# Designing an antibody Fv against a UspA domain-containing protein

The target was a UspA domain-containing protein from Betaproteobacteria: MKILVAVDGSKFSLHAVKYAAKLVAGLQSGPHSITLICVHDDTGLNHAKSFVGKAAVADYLREVCEKELKPARKLLEAAGIRHDMVERTGHVAKEILDCAGKGKFDLVVLGSKGRGAIADLLIGSVAQRVLAAARQPVLLVK

The starting Fv, numbered sequentially along each chain, was: VH: EVKLLESGPGLVAPSESLSITCTISGFSITRSSVSWIRQPPGKGLEWLGVIEKNGKTSFNSLFKSRLSITRDNSKSQVFLEMDSLQTDDTAMYYCAKINPLIGLDYWGQGTSVTVSS VL: EIVMTQSPKFMSTSIGDRVNITCKATQNVKDSLTWYQQKPGQSPQALIFLISIRDTGVPARFTGSGSGTDFTLTINNVKSEDLADYFCLQYLQYPYTFGSGTKLEIK

The predicted pose of the binder on its target:
Amino acid sequence: MKILVAVDGSKFSLHAVKYAAKLVAGLQSGPHSITLICVHDDTGLNHAKSFVGKAAVADYLREVCEKELKPARKLLEAAGIRHDMVERTGHVAKEILDCAGKGKFDLVVLGSKGRGAIADLLIGSVAQRVLAAARQPVLLVK
Amino acid sequence: EVKLLESGPGLVAPSESLSITCTISGFSITRSSVSWIRQPPGKGLEWLGVIEKNGKTSFNSLFKSRLSITRDNSKSQVFLEMDSLQTDDTAMYYCAKINPLIGLDYWGQGTSVTVSS
Amino acid sequence: EIVMTQSPKFMSTSIGDRVNITCKATQNVKDSLTWYQQKPGQSPQALIFLISIRDTGVPARFTGSGSGTDFTLTINNVKSEDLADYFCLQYLQYPYTFGSGTKLEIK
Repeated sequence: MKILVAVDGSKFSLHAVKYAAKLVAGLQSGPHSITLICVHDDTGLNHAKSFVGKAAVADYLREVCEKELKPARKLLEAAGIRHDMVERTGHVAKEILDCAGKGKFDLVVLGSKGRGAIADLLIGSVAQRVLAAARQPVLLVK
Repeated sequence: EVKLLESGPGLVAPSESLSITCTISGFSITRSSVSWIRQPPGKGLEWLGVIEKNGKTSFNSLFKSRLSITRDNSKSQVFLEMDSLQTDDTAMYYCAKINPLIGLDYWGQGTSVTVSS
Repeated sequence: EIVMTQSPKFMSTSIGDRVNITCKATQNVKDSLTWYQQKPGQSPQALIFLISIRDTGVPARFTGSGSGTDFTLTINNVKSEDLADYFCLQYLQYPYTFGSGTKLEIK
């Protein structure tokens, strides 16, 4: 079973990784794996690209993703779970959906909210968009 | 994980030389420039100089006659040498990674240098 | 050399207040202006770069503004964990130069 888990550095996304790890540990024999995906929207950095160059902005966003993925990676390593990581830039929900489709993932796992959570919403905007458009089952973890 | 760690002598007598080593992991010093900064007690930060990813150096003119910055790419180390220390060179000394977006994005923990007889 | 003049030198404030810290450059530094926070016993950490872009993980109550030679860091709704030294950096050209720093104390 191939599981895609979205990570954004929030406690919600780490909770989702923990739950996905629990699911994999409970599955019977066979190859199971978790892919962590980290996506950053770069539209707010268009001026920075012109000022300091596209490569510098790309390096910054890569470093941000590496920081955000670190707790999830350590959790999966400690649990002995086969995993890899994918870093993307662009529209968050779109990149998650594209990765899920092209990678032929069986399940997409998300936190119900992200790092910019609005207190009055039960489900964050990324989670809503992924739910609306994903072809795979989607698991939201509170 | 980007880490910078300064290692220096702690106590130096006046007129002697200072040598500090910055040991680096998590990035290549041939792909990112490294800068040295100091902070005297109760005072502001002073930029000392840089070794650029291509190996060129630049120094703050206030200190340039006393400073040397070198590196060992195979050990991932950058070295600060300062001559003719005086008591007003007492400071916390930092190395930091240069990032075109941010300026100085990762700093070491610093090493304290006291110049005293 | 570009001189950065920072004010105030120190400020004592209450939780919930709004704080403004200013830096003025002797020359146009374009967008190459970063604000740092240095908590007691710690190394500096970037808060806001390119005048107004918050680094990842920095609370939204920190905002940066200004242009050219005049820059402001604003801390809205000050919290106890904001006790730190704050300083600006111009990184347009060598030598890099810092503001003199602002010590923020919380009553």

All structures and binding outcomes here were computed, with no experimental measurements behind them.

## Light K30F/F49L

In the starting design, light K30 in CDR-L1 rested against target F51, and framework residue light F49 against target Y60. There was reason to expect that light K30F/F49L made binding weaker. The variant could not be placed reliably on the target, so contacts offered no explanation. Neither mutation was kept.

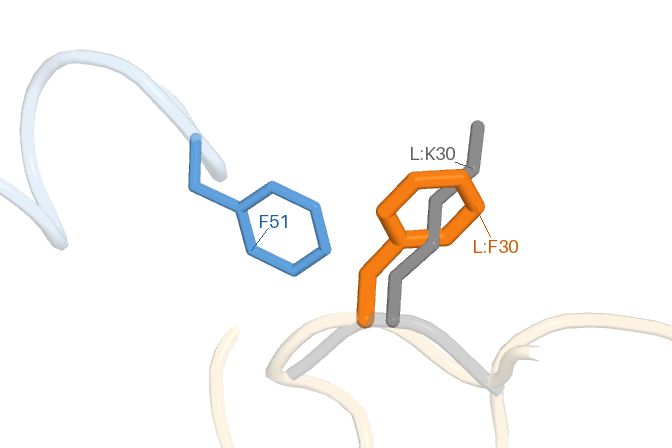
Light K30F beside target F51, overlaid on the earlier pose, with the old side chain gray, the new one orange and the target blue. Only one of the repeated predictions is pictured each time, with dashes for its possible hydrogen bonds; a bond that most other predictions lack is treated as absent in the text.

## Heavy I102A and light F49Q

Heavy I102 in CDR-H3 and light F49 both leaned on target Y60. Changing them to alanine and glutamine, respectively, was predicted to weaken binding. No dependable binding arrangement emerged. Removing nonpolar surface around the tyrosine was a plausible cause, and the starting design stayed.

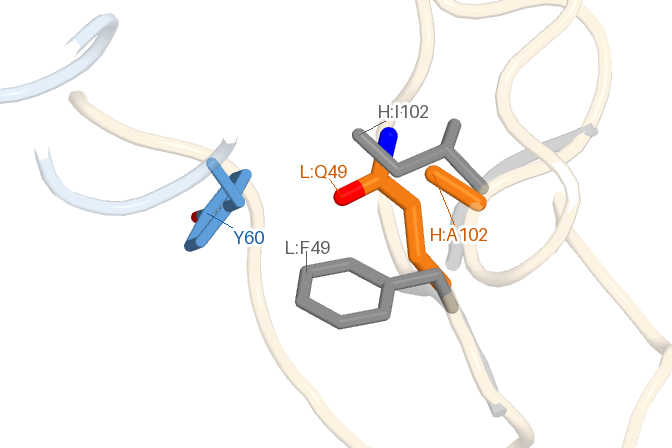
Light F49Q and heavy I102A around target Y60, overlaid on the earlier pose.

## Light K30I/S32V

Light K30 lay against target F51, which light S32 only grazed. Light K30I/S32V was likely a setback for predicted binding and was dropped. Its placement was too uncertain to interpret, though both variants with a nonpolar residue at light 30 had now fared worse.

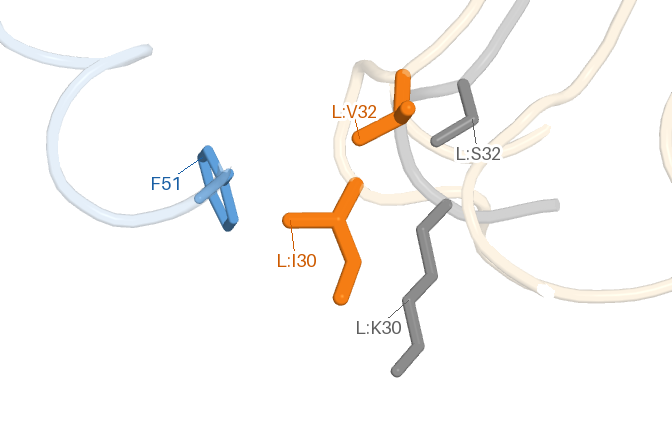
Light K30I/S32V near target F51.

## Heavy Y106F and light T56I

Heavy Y106 touched target K67. Light T56 in CDR-L2 touched target V64 and formed a hydrogen bond to target E68 and a backbone hydrogen bond to target Y60. There was reason to expect that heavy Y106F with light T56I made binding stronger, and this became the best design so far.

Light I56 gave up the E68 bond but kept the backbone bond and nestled against target H40, Y60 and V64. Heavy F106 and V2 met target E63, heavy E1 packed against target K70, and heavy N99 hydrogen-bonded to the backbone of target A56. Isoleucine may have filled its largely nonpolar site better, although neither mutation was tested alone.

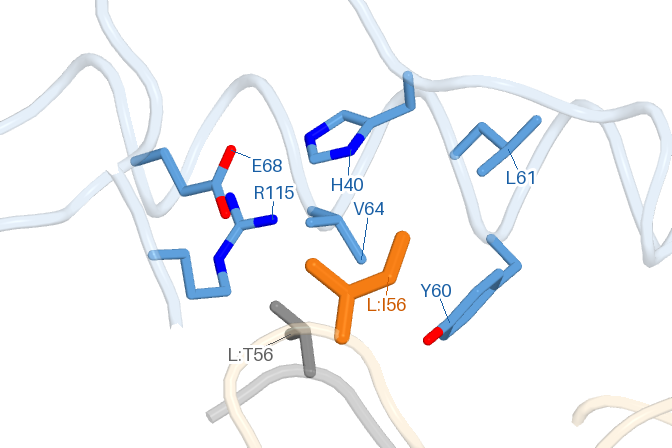
Light T56I among target H40, Y60, V64 and E68.

## Heavy N99V/L101W

In CDR-H3, heavy N99 bonded to the backbone of target A56, while heavy L101 sat among target V52, V57 and Y60. What heavy N99V/L101W did to predicted binding was weaken it greatly, and it was discarded. No trustworthy complex was obtained. Valine could not supply a side-chain hydrogen bond, and tryptophan may have been too bulky for the leucine's site.

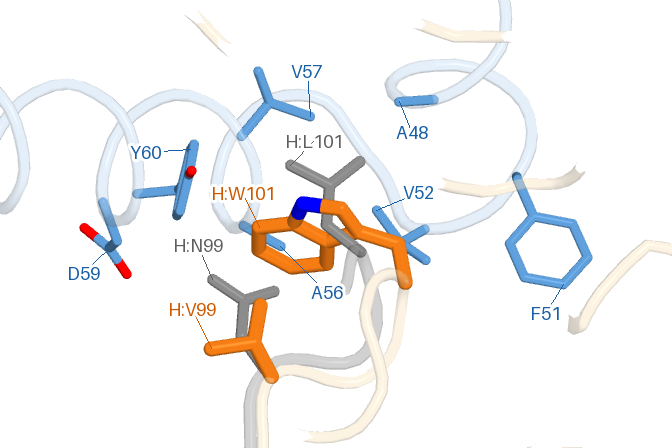
Heavy N99V/L101W with target V52, A56, V57 and Y60.

## Heavy D105S and light D55I

Heavy D105 sat close to the similarly charged target E63, and light D55 both touched and hydrogen-bonded to target Y60. Heavy D105S with light D55I was likely an improvement in modelled binding, and both were carried forward.

Heavy S105 only brushed E63, and light I55 lay against Y60. Heavy K97 gained a salt bridge to target D59 but also approached the positive target R62. Heavy N99 settled against target A56, while light D31 lost its packing with target F51. Relief of acid-to-acid repulsion and a nonpolar neighbor for the tyrosine ring could both have helped.

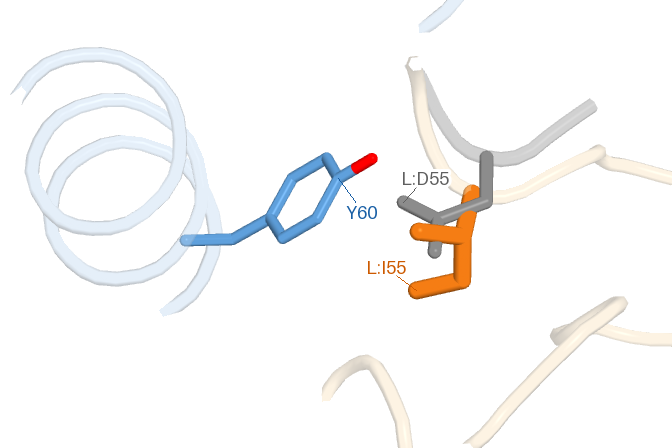
Light D55I beside target Y60.

## Heavy G26N/S32P

In CDR-H1, heavy G26 and S32 made only glancing contact with target E66 and D59, respectively. There was reason to expect that heavy G26N/S32P made binding weaker, so it was not kept. Neither new residue held a lasting contact. Replacing a glycine and adding a proline might have altered the loop's shape.

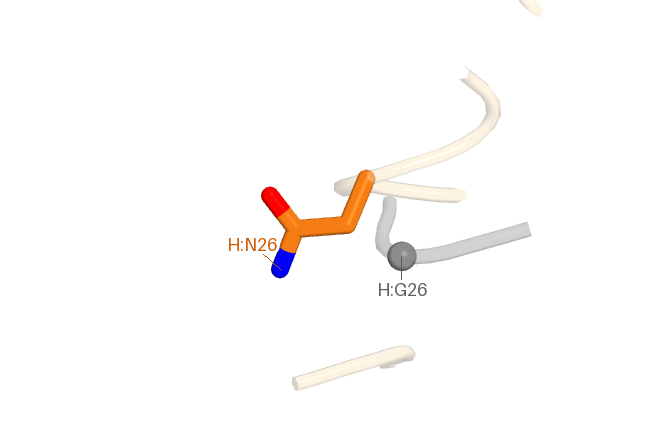
Heavy G26N, with no target residue near enough to draw.

## Heavy P100R and light I56V

Heavy P100 rested on target V52 and A56, and light I56 on target H40, Y60 and V64. The computed effect of heavy P100R with light I56V was to weaken binding sharply, and both were dropped.

Heavy R100 scarcely reached V52 and A56. Light V56 kept the backbone bond and V64 contact and met target R115, but lost packing with H40 and Y60. Heavy N99 stopped packing against A56, while light D31 regained target F51. Poorer nonpolar fit at both mutated sites probably contributed.

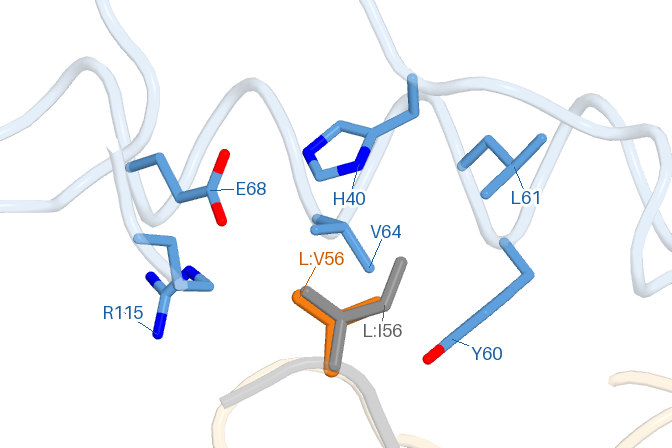
Light I56V among target H40, Y60, V64 and R115.

## Light D31V/S32Y

Light D31 and S32 in CDR-L1 each skimmed target F51. Light D31V/S32Y was likely an improvement in predicted binding and gave the new best design so far. Light V31 had no persistent contact, and light Y32 only grazed target F51 and V52, so the contacts did not explain the gain.

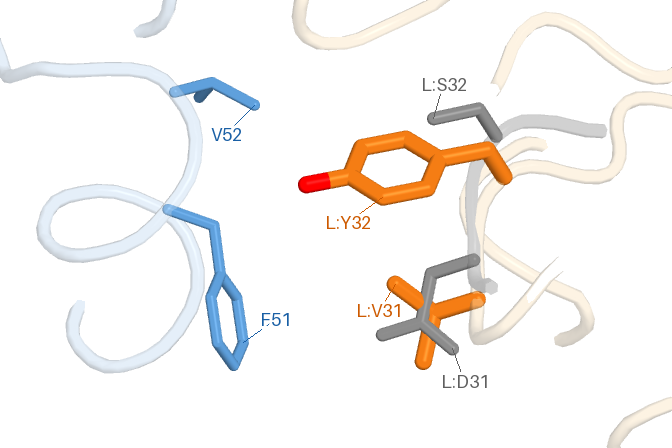
Light D31V/S32Y near target F51 and V52.

## Heavy R31T and light I55D

Heavy R31 in CDR-H1 had no regular target partner, whereas light I55 lay against target Y60. There was reason to expect that heavy R31T with light I55D made binding weaker, and the pair was set aside.

Heavy T31 remained unengaged, while light D55 touched Y60 and restored the hydrogen bond. Light Y32, L50 and I56 gained contacts with target F51, A48 and R115, respectively, and heavy N99 lost packing with target A56. The cost of partly burying a charge may have outweighed the added contacts.

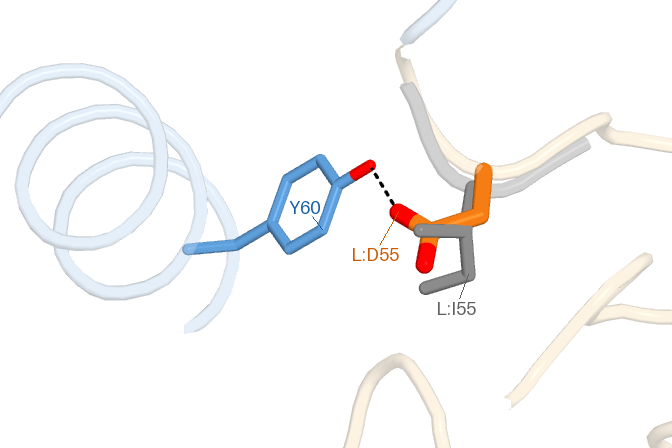
Light I55D beside target Y60.

## Light F49L/I55D

Light F49 spanned target L45 and Y60, and light I55 also touched Y60. What light F49L/I55D did to modelled binding was weaken it severely, and it was not retained.

Light L49 kept Y60 but lost L45, and light D55 hydrogen-bonded to Y60 without packing against it. Among other shifts, heavy N99 traded its bond to target A56 for bonds to target D59 and E63. The drop exceeded that of the previous I55D variant, suggesting that the phenylalanine ring mattered too.

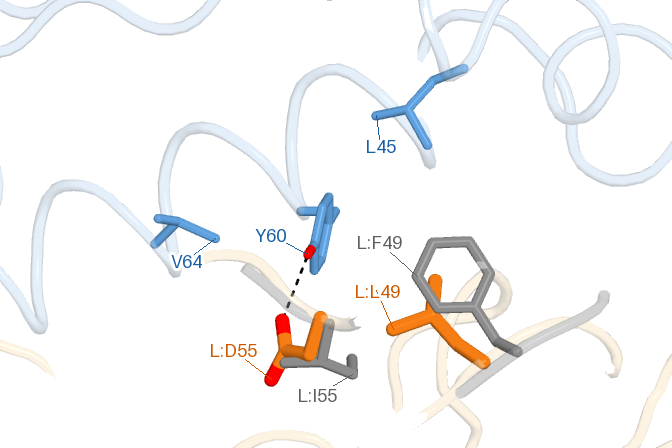
Light F49L/I55D with target L45, Y60 and V64.

## Heavy L104F and light F49L

Heavy L104 in CDR-H3 made no sustained target contact, while light F49 bridged target L45 and Y60. Heavy L104F with light F49L was likely a setback for computed binding and was rejected.

Heavy F104 found no partner, and light L49 lost L45 and hardly reached Y60. New hydrogen bonds from heavy N99 and light Y32 evidently did not compensate. Every variant replacing light F49 had fared worse, consistent with a need for its broad ring.

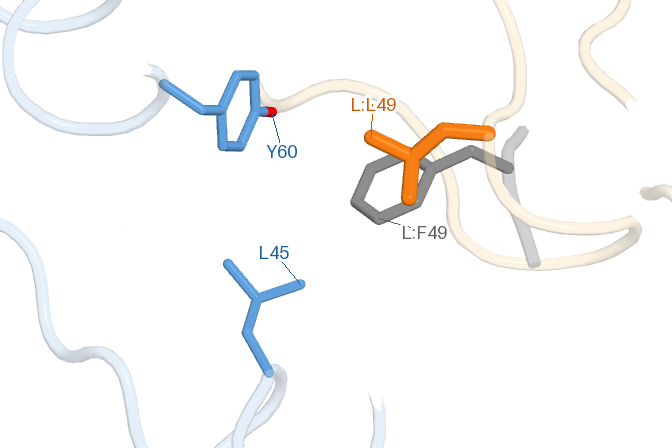
Light F49L with target L45 and Y60.

## Heavy R31T and light I56T

Heavy R31 lacked a stable contact, and light I56 fitted against target H40, Y60 and V64. There was reason to expect that heavy R31T with light I56T made binding weaker, so neither was adopted.

Heavy T31 again engaged nothing consistently. Light T56 kept the backbone bond, added a hydrogen bond to Y60 and touched target V64 and R115. Like valine, it lost packing with H40 and Y60, suggesting that isoleucine's extra reach mattered.

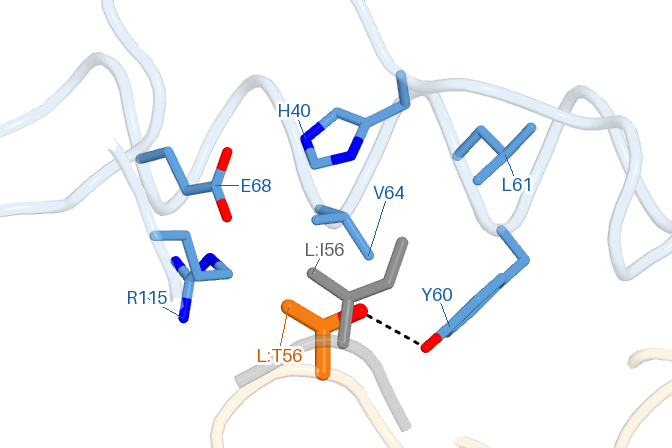
Light I56T among target H40, Y60, V64 and R115.

## Heavy R31T/N54D

Neither heavy R31 nor heavy N54 in CDR-H2 touched the target consistently. Heavy R31T/N54D was likely a wash for predicted binding, and the best design so far was unchanged. The new residues were equally uninvolved. Unless their effects cancelled, R31T was harmless, which pointed to light I55D and I56T as the causes of the losses when paired with it.

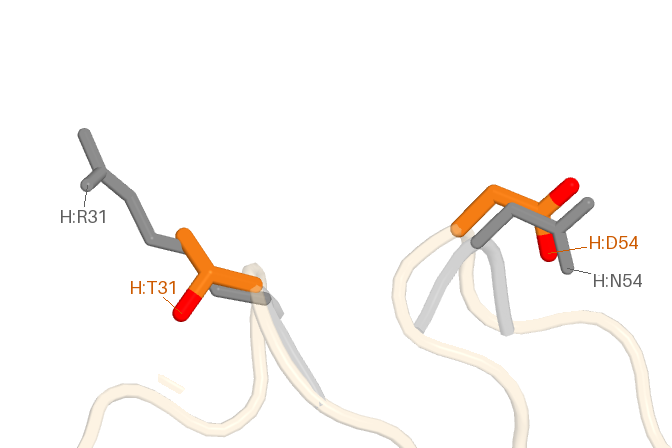
Heavy R31T/N54D, with no target residue near enough to draw.

## Heavy L101I and light Y32Q

Heavy L101 sat among target V52, V57 and Y60, while light Y32 brushed target F51 and V52. Heavy L101I with light Y32Q was predicted to weaken binding greatly and was discarded. No reliable complex emerged. Both variants replacing heavy L101 had suffered badly, hinting that leucine's shape mattered, although each carried a second mutation.

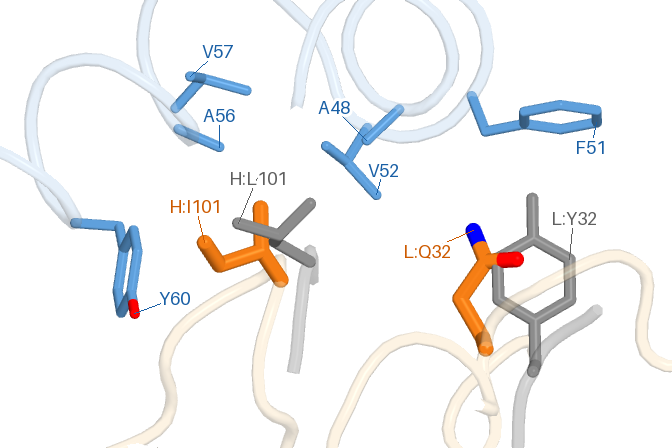
Heavy L101I and light Y32Q with target F51, V52, V57 and Y60.

## Heavy D105S/Y106F and light D31V/S32Y/D55I/T56I

The best design overall combined these mutations. It was predicted to bind far better than the starting design, with moderate confidence in its modelled interface.

Its sequence was: VH: EVKLLESGPGLVAPSESLSITCTISGFSITRSSVSWIRQPPGKGLEWLGVIEKNGKTSFNSLFKSRLSITRDNSKSQVFLEMDSLQTDDTAMYYCAKINPLIGLSFWGQGTSVTVSS VL: EIVMTQSPKFMSTSIGDRVNITCKATQNVKVYLTWYQQKPGQSPQALIFLISIRIIGVPARFTGSGSGTDFTLTINNVKSEDLADYFCLQYLQYPYTFGSGTKLEIK

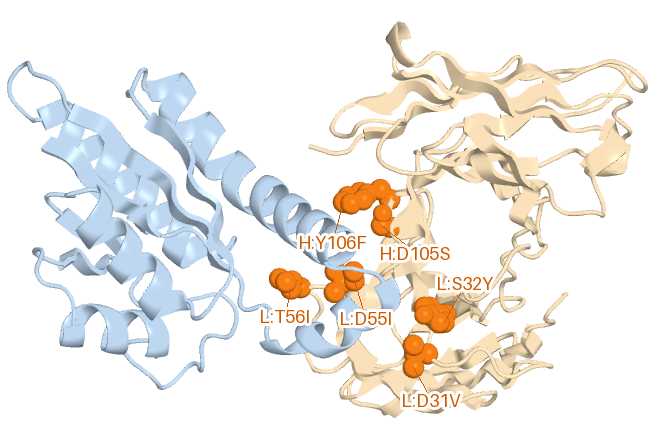
The final complex, with the target pale blue, the binder pale orange and side chains that differ from the start as orange spheres.

## What this target wanted from a binder

The predictions favored a nonpolar enclosure around target Y60, built from heavy L101 and I102 and light F49, I55 and I56. Shape appeared to count: an aromatic ring at light 49 also reached target L45, isoleucine at light 56 reached target H40, and leucine at heavy 101 reached target V52 and V57. Heavy P100 covered target V52 and A56 alongside them.

Around this core, the favored design had heavy N99 bonded to the backbone of target A56, heavy K97 paired with target D59 and E63, and heavy E1 paired with target K70. It also had uncharged residues at heavy 105 and 106, and light V31/Y32, whose benefit remained unexplained.

The predictions argued against acidic residues at light 55 or heavy 105, smaller side chains around target Y60, and replacing heavy P100 or L101. Because mutations came in pairs, these preferences were inferences, but extra hydrogen bonds repeatedly failed to make up for lost nonpolar side chains.